# Side-chain swaps in a minibinder against a KOW domain-containing protein

The target was a KOW domain-containing protein from an Acidobacteriota bacterium: MTLAVPGGPRFKIGDRIKVVGLGTHLGKPGVVAEVVEPSAGDFVYRYGVRFSDETSARFFGFELEAVDQARMK

The starting binder was a helical protein of 92 residues: PSERQLRRVLREVDELFREAEEALRRRDYEELRRMLEELGRASGLSAAFAEKLFIAVASGIADGQPDEVIRAQAKELVRRHFRRLRAAEANQ

Predicted structure:
Amino acid sequence: MTLAVPGGPRFKIGDRIKVVGLGTHLGKPGVVAEVVEPSAGDFVYRYGVRFSDETSARFFGFELEAVDQARMK
Amino acid sequence: PSERQLRRVLREVDELFREAEEALRRRDYEELRRMLEELGRASGLSAAFAEKLFIAVASGIADGQPDEVIRAQAKELVRRHFRRLRAAEANQ
């Protein structure tokens, strides 16, 4: 039995995001390429993000923000 | 680390969540980090473990988990940490 994590992951593979966490990637847009499920040792989703220069890094949900798609109108 | 110390740290976590209601509501990650770092220092916990608590709390907020769930998860991390410390001490 795995521990329950209410609400599920904030992001899914394919989501467009922007890094808002401090660090070398601050402000970079990218695409979620991996969702790492919480392990029994923590309760935390991690997100692999691929950037336009083909580099990637992992982030926590609080370090990412969705790119606003509501402006389609 | 003793059972008494564990119970004290668990009470400090409960108290922190009561004190942090506004920061949790506002998603003030900087304030939450500061509060958890202070809890770690006051409780004799390593900086690395305090960071683990912060990551769990901040991630829970960002993923929309209820405060009660986040608190319970933080307390479980504390319990696991003390088990590891006790196991390490027993091997000396």

The site lay mainly on target loops. Binder helix 3 covered the target's V44, F60, G61 and F62, while helix 4 met its F43. All structures and outcomes here were predicted by a model, and binding was never measured. Each step was compared with the template, the best design up to that point. Swaps always refer to the binder.

## 1. D63A and L77F

D63 in helix 3 grazed the target's R10, Y47 and their neighbours, and L77 in helix 4 rested on target F43. The variant ranked far worse. The model could not place it reliably, so neither swap could be singled out.

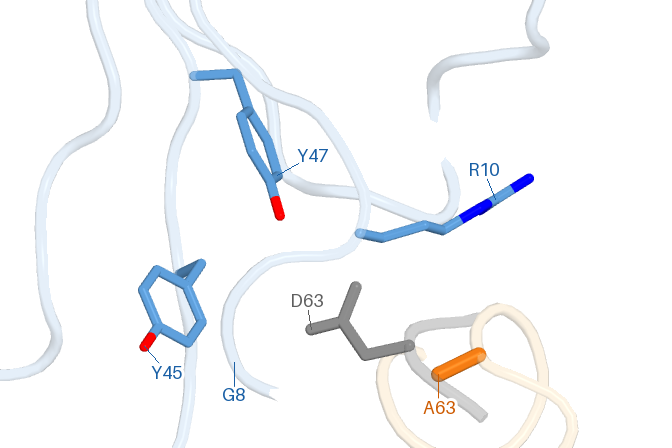
D63A near target G8, R10, Y45 and Y47, with the old side chain gray, the new one orange and target residues blue. Each close-up shows one of several predicted models, with close polar atoms joined by dashes; the text follows the consensus of the predictions, so the two can differ.

## 2. I55Y and L77I

I55 in helix 3 lay against target V44 and F60, and L77 against target F43. This pair ranked far worse, with no dependable pose. Tyrosine's bulk or isoleucine's branching may have disturbed the hydrophobic fit.

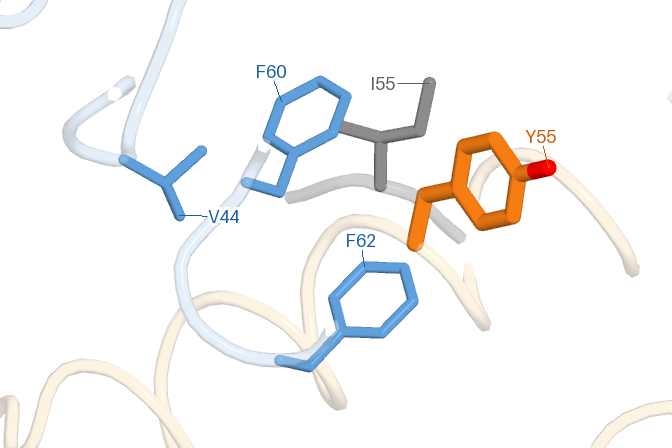
I55Y beside target V44, F60 and F62.

## 3. A62D and E76G

A62 in helix 3 touched target G61 and F62, and E76 in helix 4 touched target F43. The design ranked worse, and its placement was uncertain. Aspartate put charge at a nonpolar contact, and glycine may have loosened helix 4.

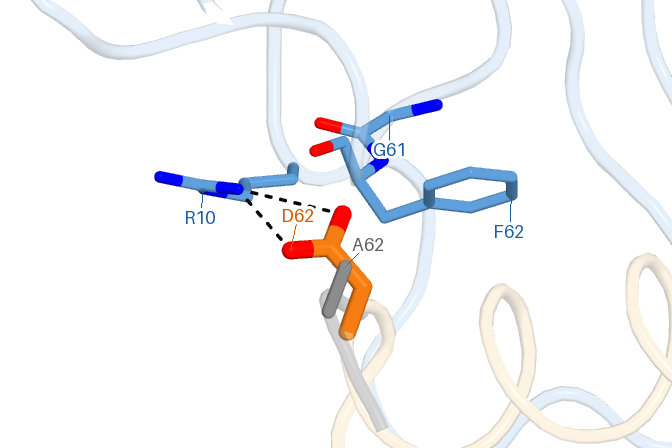
A62D with target R10, G61 and F62.

## 4. K52R, A56P, Q65E and Q73E

In helix 3, K52 and A56 brushed target G41 and V44, respectively. Loop residue Q65 contacted target V5, and Q73 in helix 4 met target F43. The set ranked far worse. No reliable complex emerged, possibly because proline distorted helix 3.

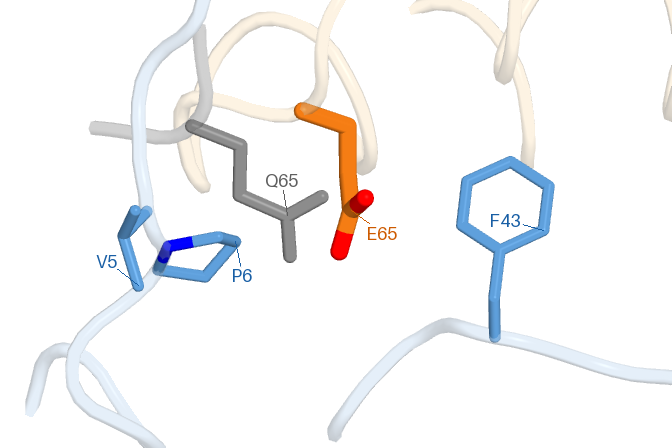
Q65E near target V5, P6 and F43.

## 5. Q65Y and R80N

Q65 touched target V5, while R80 in helix 4 hydrogen-bonded to the backbone of target A40. Together the swaps ranked worse. Y65 reached target P6, G7 and F43 and bonded to the G8 backbone, but N80 held no lasting contact. The pose shifted and binder E76 and L77 left target F43, which probably outweighed the gains.

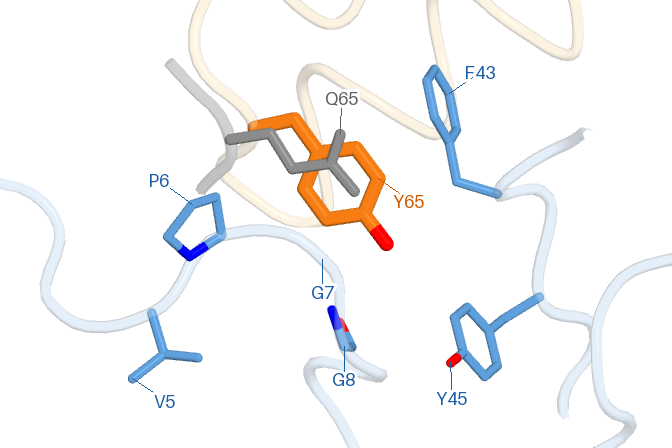
Q65Y among target V5, P6, G7, G8, F43 and Y45.

## 6. E30R

E30 in helix 2 had no stable contact with the target. Reversing its charge left the ranking essentially unchanged. R30 found no partner either, and the swap was not kept.

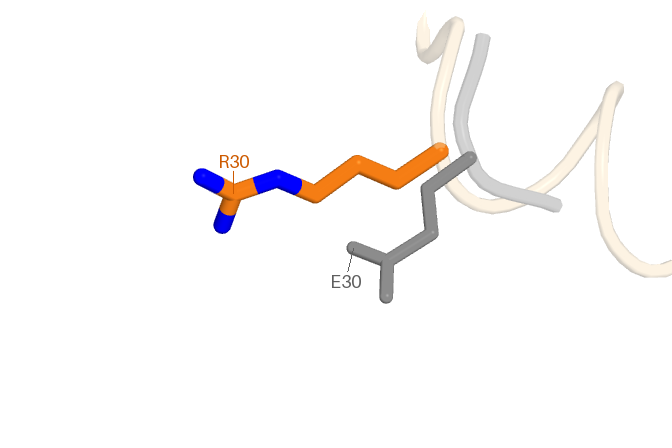
E30R, with no target residue close enough to draw.

## 7. A62E and Q73R

A62 sat against target G61 and F62, and Q73 against target F43. The result ranked far worse and could not be positioned with confidence. As in step 3, an acid may have suited position 62 poorly, though it again came with another swap.

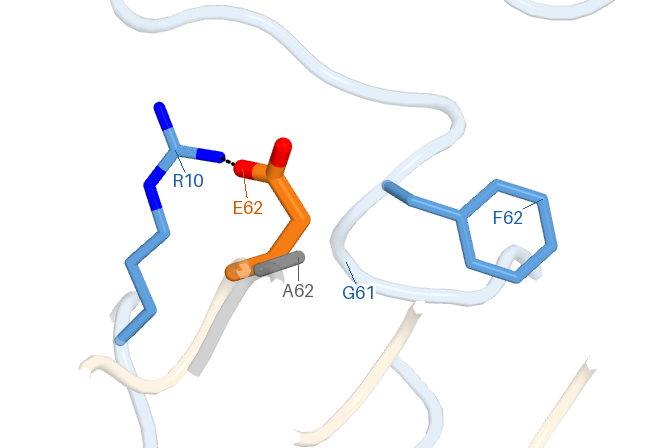
A62E beside target R10, G61 and F62.

## 8. K52Y, I55V, A58S and L77R

K52 skimmed target G41, I55 met target V44 and F60, A58 in helix 3 faced target F62, and L77 met target F43. The combination ranked far worse. Its pose was unresolved, perhaps because nonpolar contact residues had become smaller or more polar.

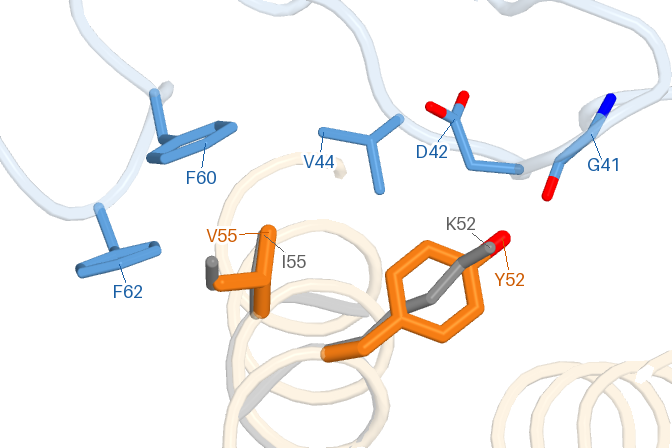
I55V and K52Y laid onto the template's pose, near target G41, D42, V44, F60 and F62.

## 9. Q65K

Q65, in the loop before helix 4, leaned on target V5. Lysine ranked better and entered the template. K65 hydrogen-bonded to the backbone of target F43, suggesting that its long, amine-tipped side chain helped fasten that loop.

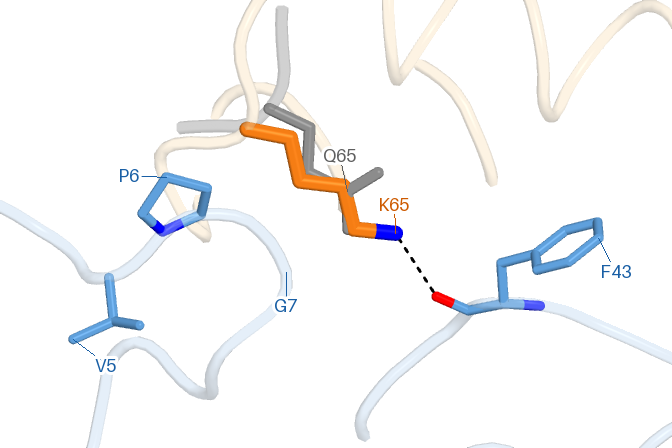
Q65K with target V5, P6, G7 and F43.

## 10. A58V

A58 presented its methyl group to target F62. This swap alone ranked far worse. V58 still touched F62, but binder Y29 and F54 lost that ring, and binder A62 lost target G61. A new salt bridge from binder R27 to target E65 did not compensate. The larger side chain probably wedged the surfaces apart.

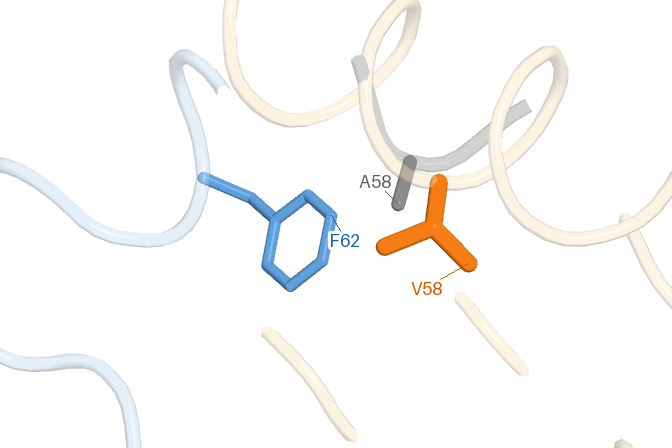
A58V against target F62.

## 11. A58I and L77M

A58 contacted target F62, and L77 target F43. The pair ranked far worse. Both replacements kept those partners, yet binder F54 lost target F62, A62 lost target G61, and D63 lost a hydrogen bond to target Y47. The resemblance to step 10 pointed to crowding at position 58.

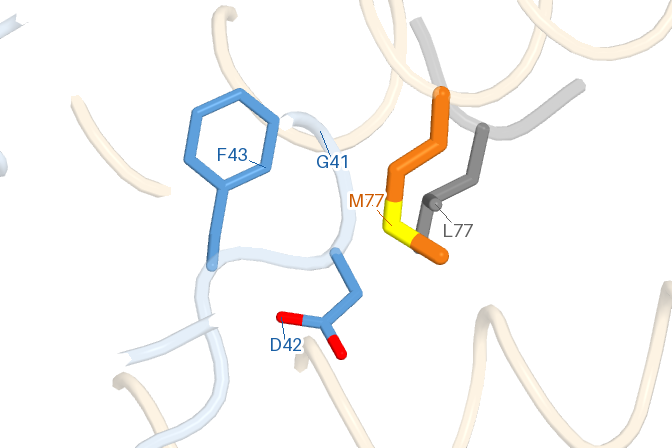
L77M near target G41, D42 and F43.

## 12. Q5E and A56N

Q5 in helix 1 had no steady target contact, and A56 only grazed target V44. The variant ranked better, and both swaps were carried forward. N56 lay against V44 and hydrogen-bonded to the target's F43 backbone, while E5 remained unengaged. The amide's bond was the likelier cause, though untested alone. Meanwhile, binder I55 lost target V44, and binder R27 approached the like-charged target R10.

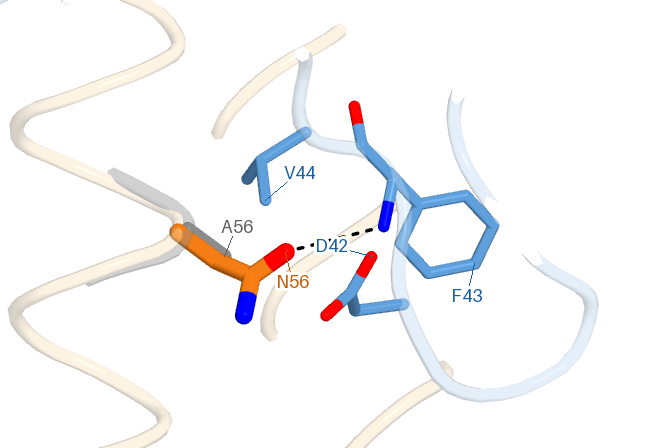
A56N beside target D42, F43 and V44.

## 13. A58W, D63Y, Q73F and R80E

A58 faced target F62, and D63 now hydrogen-bonded to target Y47 and the R10 backbone. Q73 and R80 touched target F43, with R80 also bonded to the target's A40 backbone. These swaps ranked far worse, leaving no trustworthy pose. Tryptophan seemed unlikely to fit where valine had not.

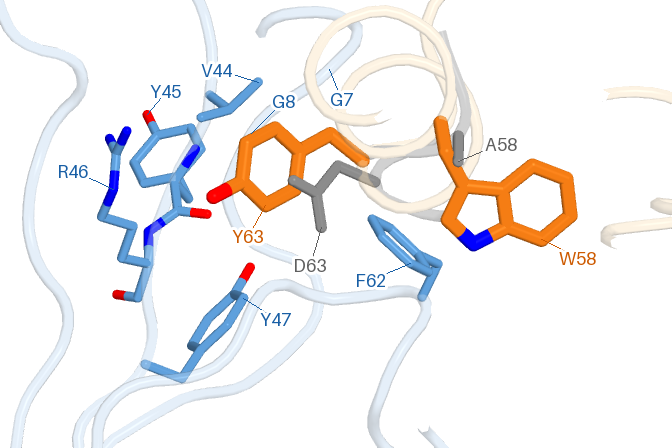
D63Y and A58W laid onto the template's pose, with target G7, G8, V44, Y45, R46, Y47 and F62.

## 14. Y29M and E30R

Y29 in helix 2 rested on target F62, while E30 had no steady partner. The design ranked worse. M29 hardly reached F62, R30 stayed free, and binder K65 lost a contact with target G7. Since E30R had been neutral earlier, losing the aromatic contact without a replacement was the likely cost.

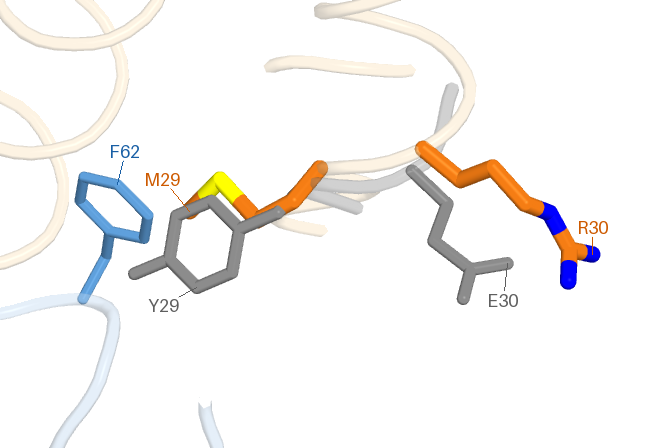
Y29M and E30R near target F62.

## 15. Y29K, D63E, K65E and L77F

Y29 touched target F62, and L77 target F43. D63 bonded to target R10 and Y47, while K65 met target G7 and bonded to the F43 backbone. The variant ranked far worse, with no credible placement. Among other possible causes, glutamate at position 65 could not donate lysine's hydrogen bond.

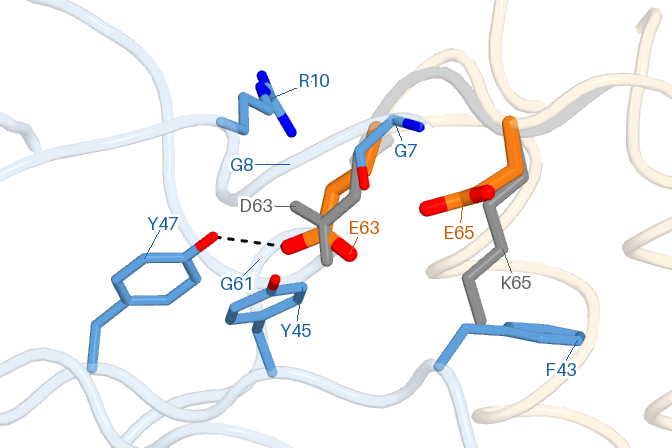
D63E and K65E among target G7, G8, R10, F43, Y45, Y47 and G61.

## 16. F54T

F54 in helix 3 lay against target F62. Threonine ranked far worse. T54 made no persistent contact, and binder D63 lost its bond to the target's R10 backbone. A small polar residue apparently could not replace the aromatic ring.

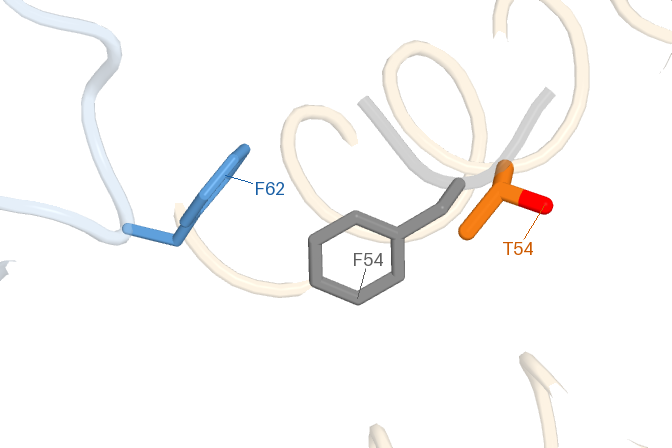
F54T beside target F62.

## 17. Y29I, A62L, D63V and L77Y

Y29 and A62 contacted target F62, with A62 also touching target G61. D63 bonded to target R10 and Y47, and L77 met target F43. The set ranked far worse, and the model settled on no firm pose. Valine could not make aspartate's hydrogen bonds, and leucine may have crowded position 62.

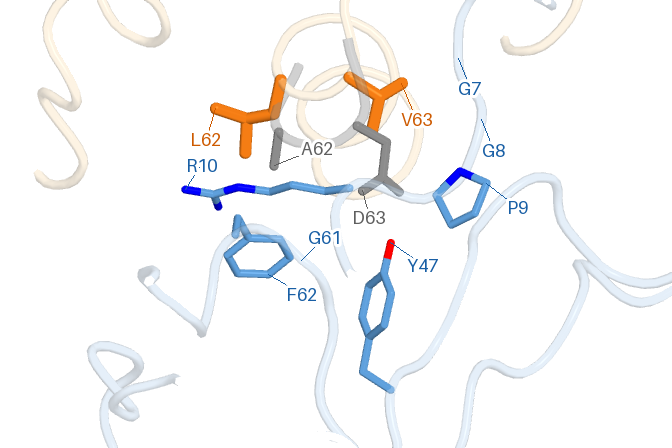
D63V and A62L laid onto the template's pose, near target G7, G8, P9, R10, Y47, G61 and F62.

## 18. A58K, A62K, D63P and L77F

A58 and A62 sat against target F62, D63 bonded to target R10 and Y47, and L77 touched target F43. This design ranked far worse and lacked a reliable pose. Long, charged side chains in tight positions and proline in helix 3 were all plausible causes.

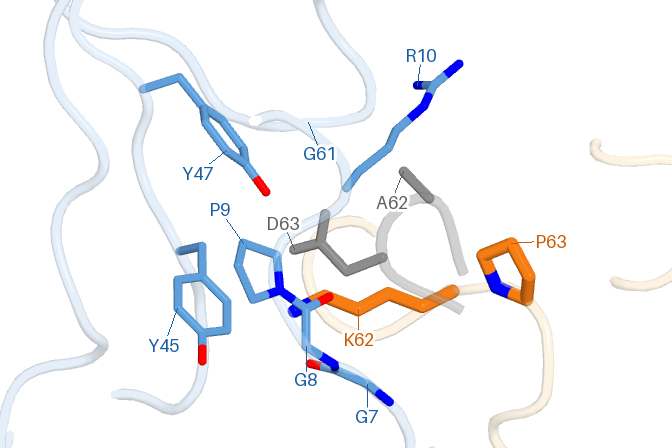
D63P and A62K laid onto the template's pose, with target G7, G8, P9, R10, Y45, Y47 and G61.

## 19. E12M, Y29M, R33A and M35V

Y29 touched target F62, whereas E12 in helix 1 and R33 and M35 in helix 2 had no steady target contacts. The combination ranked better and became the template.

M29 now lay against target V20 and L22, A33 brushed L22, and M12 and V35 stayed off the target. Binder L32 took up target F62, and I55 regained target V44. Binder R27 left target R10 for a salt bridge with target E65. Binder A62 lost target G61, and D63 lost its bond to the R10 backbone. Unlike in step 14, methionine found a hydrophobic patch while L32 covered F62, which may explain the difference, although no swap was isolated.

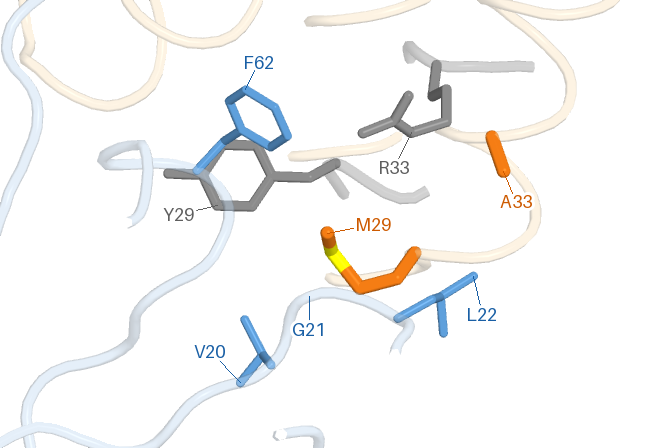
Y29M and R33A near target V20, G21, L22 and F62, with the old binder laid onto the new pose.

## The final design

The best design came from step 19 and carried Q5E, E12M, Y29M, R33A, M35V, A56N and Q65K: PSERELRRVLRMVDELFREAEEALRRRDMEELARVLEELGRASGLSAAFAEKLFINVASGIADGKPDEVIRAQAKELVRRHFRRLRAAEANQ

It ranked far better than the start, with a confidently predicted interface.

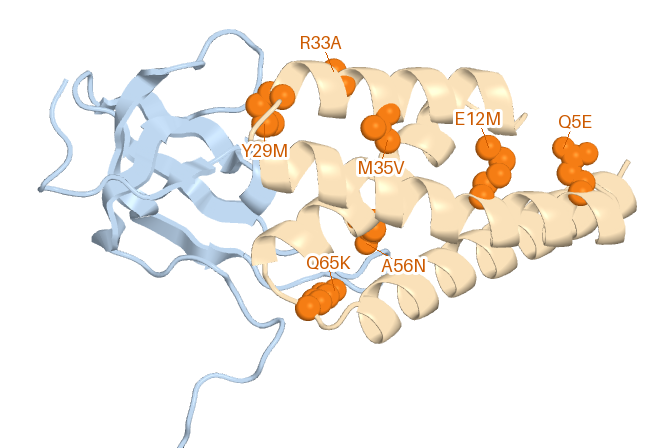
The final complex, with the target pale blue, the binder pale orange and side chains that differ from the start as orange spheres.

## What this target wants

The predictions favored close hydrophobic contact around target F62, with an aromatic residue at binder position 54 and alanine at 58, supported by L32 and A62. Binder I55 covered target V44 and F60, and Q73 and L77 covered target F43. Methionine at 29 was favored only in the combination where it reached target V20 and L22.

Among polar contacts, the predictions favored hydrogen-bond donors to the target's F43 backbone: lysine at binder position 65 and probably asparagine at 56. The final design also paired binder D63 with target Y47, R27 with target E65, and K52 with the target's G41 backbone.

The clearest changes to avoid were enlarging binder A58 and replacing F54 with a small polar residue. Proline in helix 3 and every replacement of binder I55, A62, D63 or L77 also accompanied worse rankings, but always alongside other swaps, so their individual costs remained uncertain.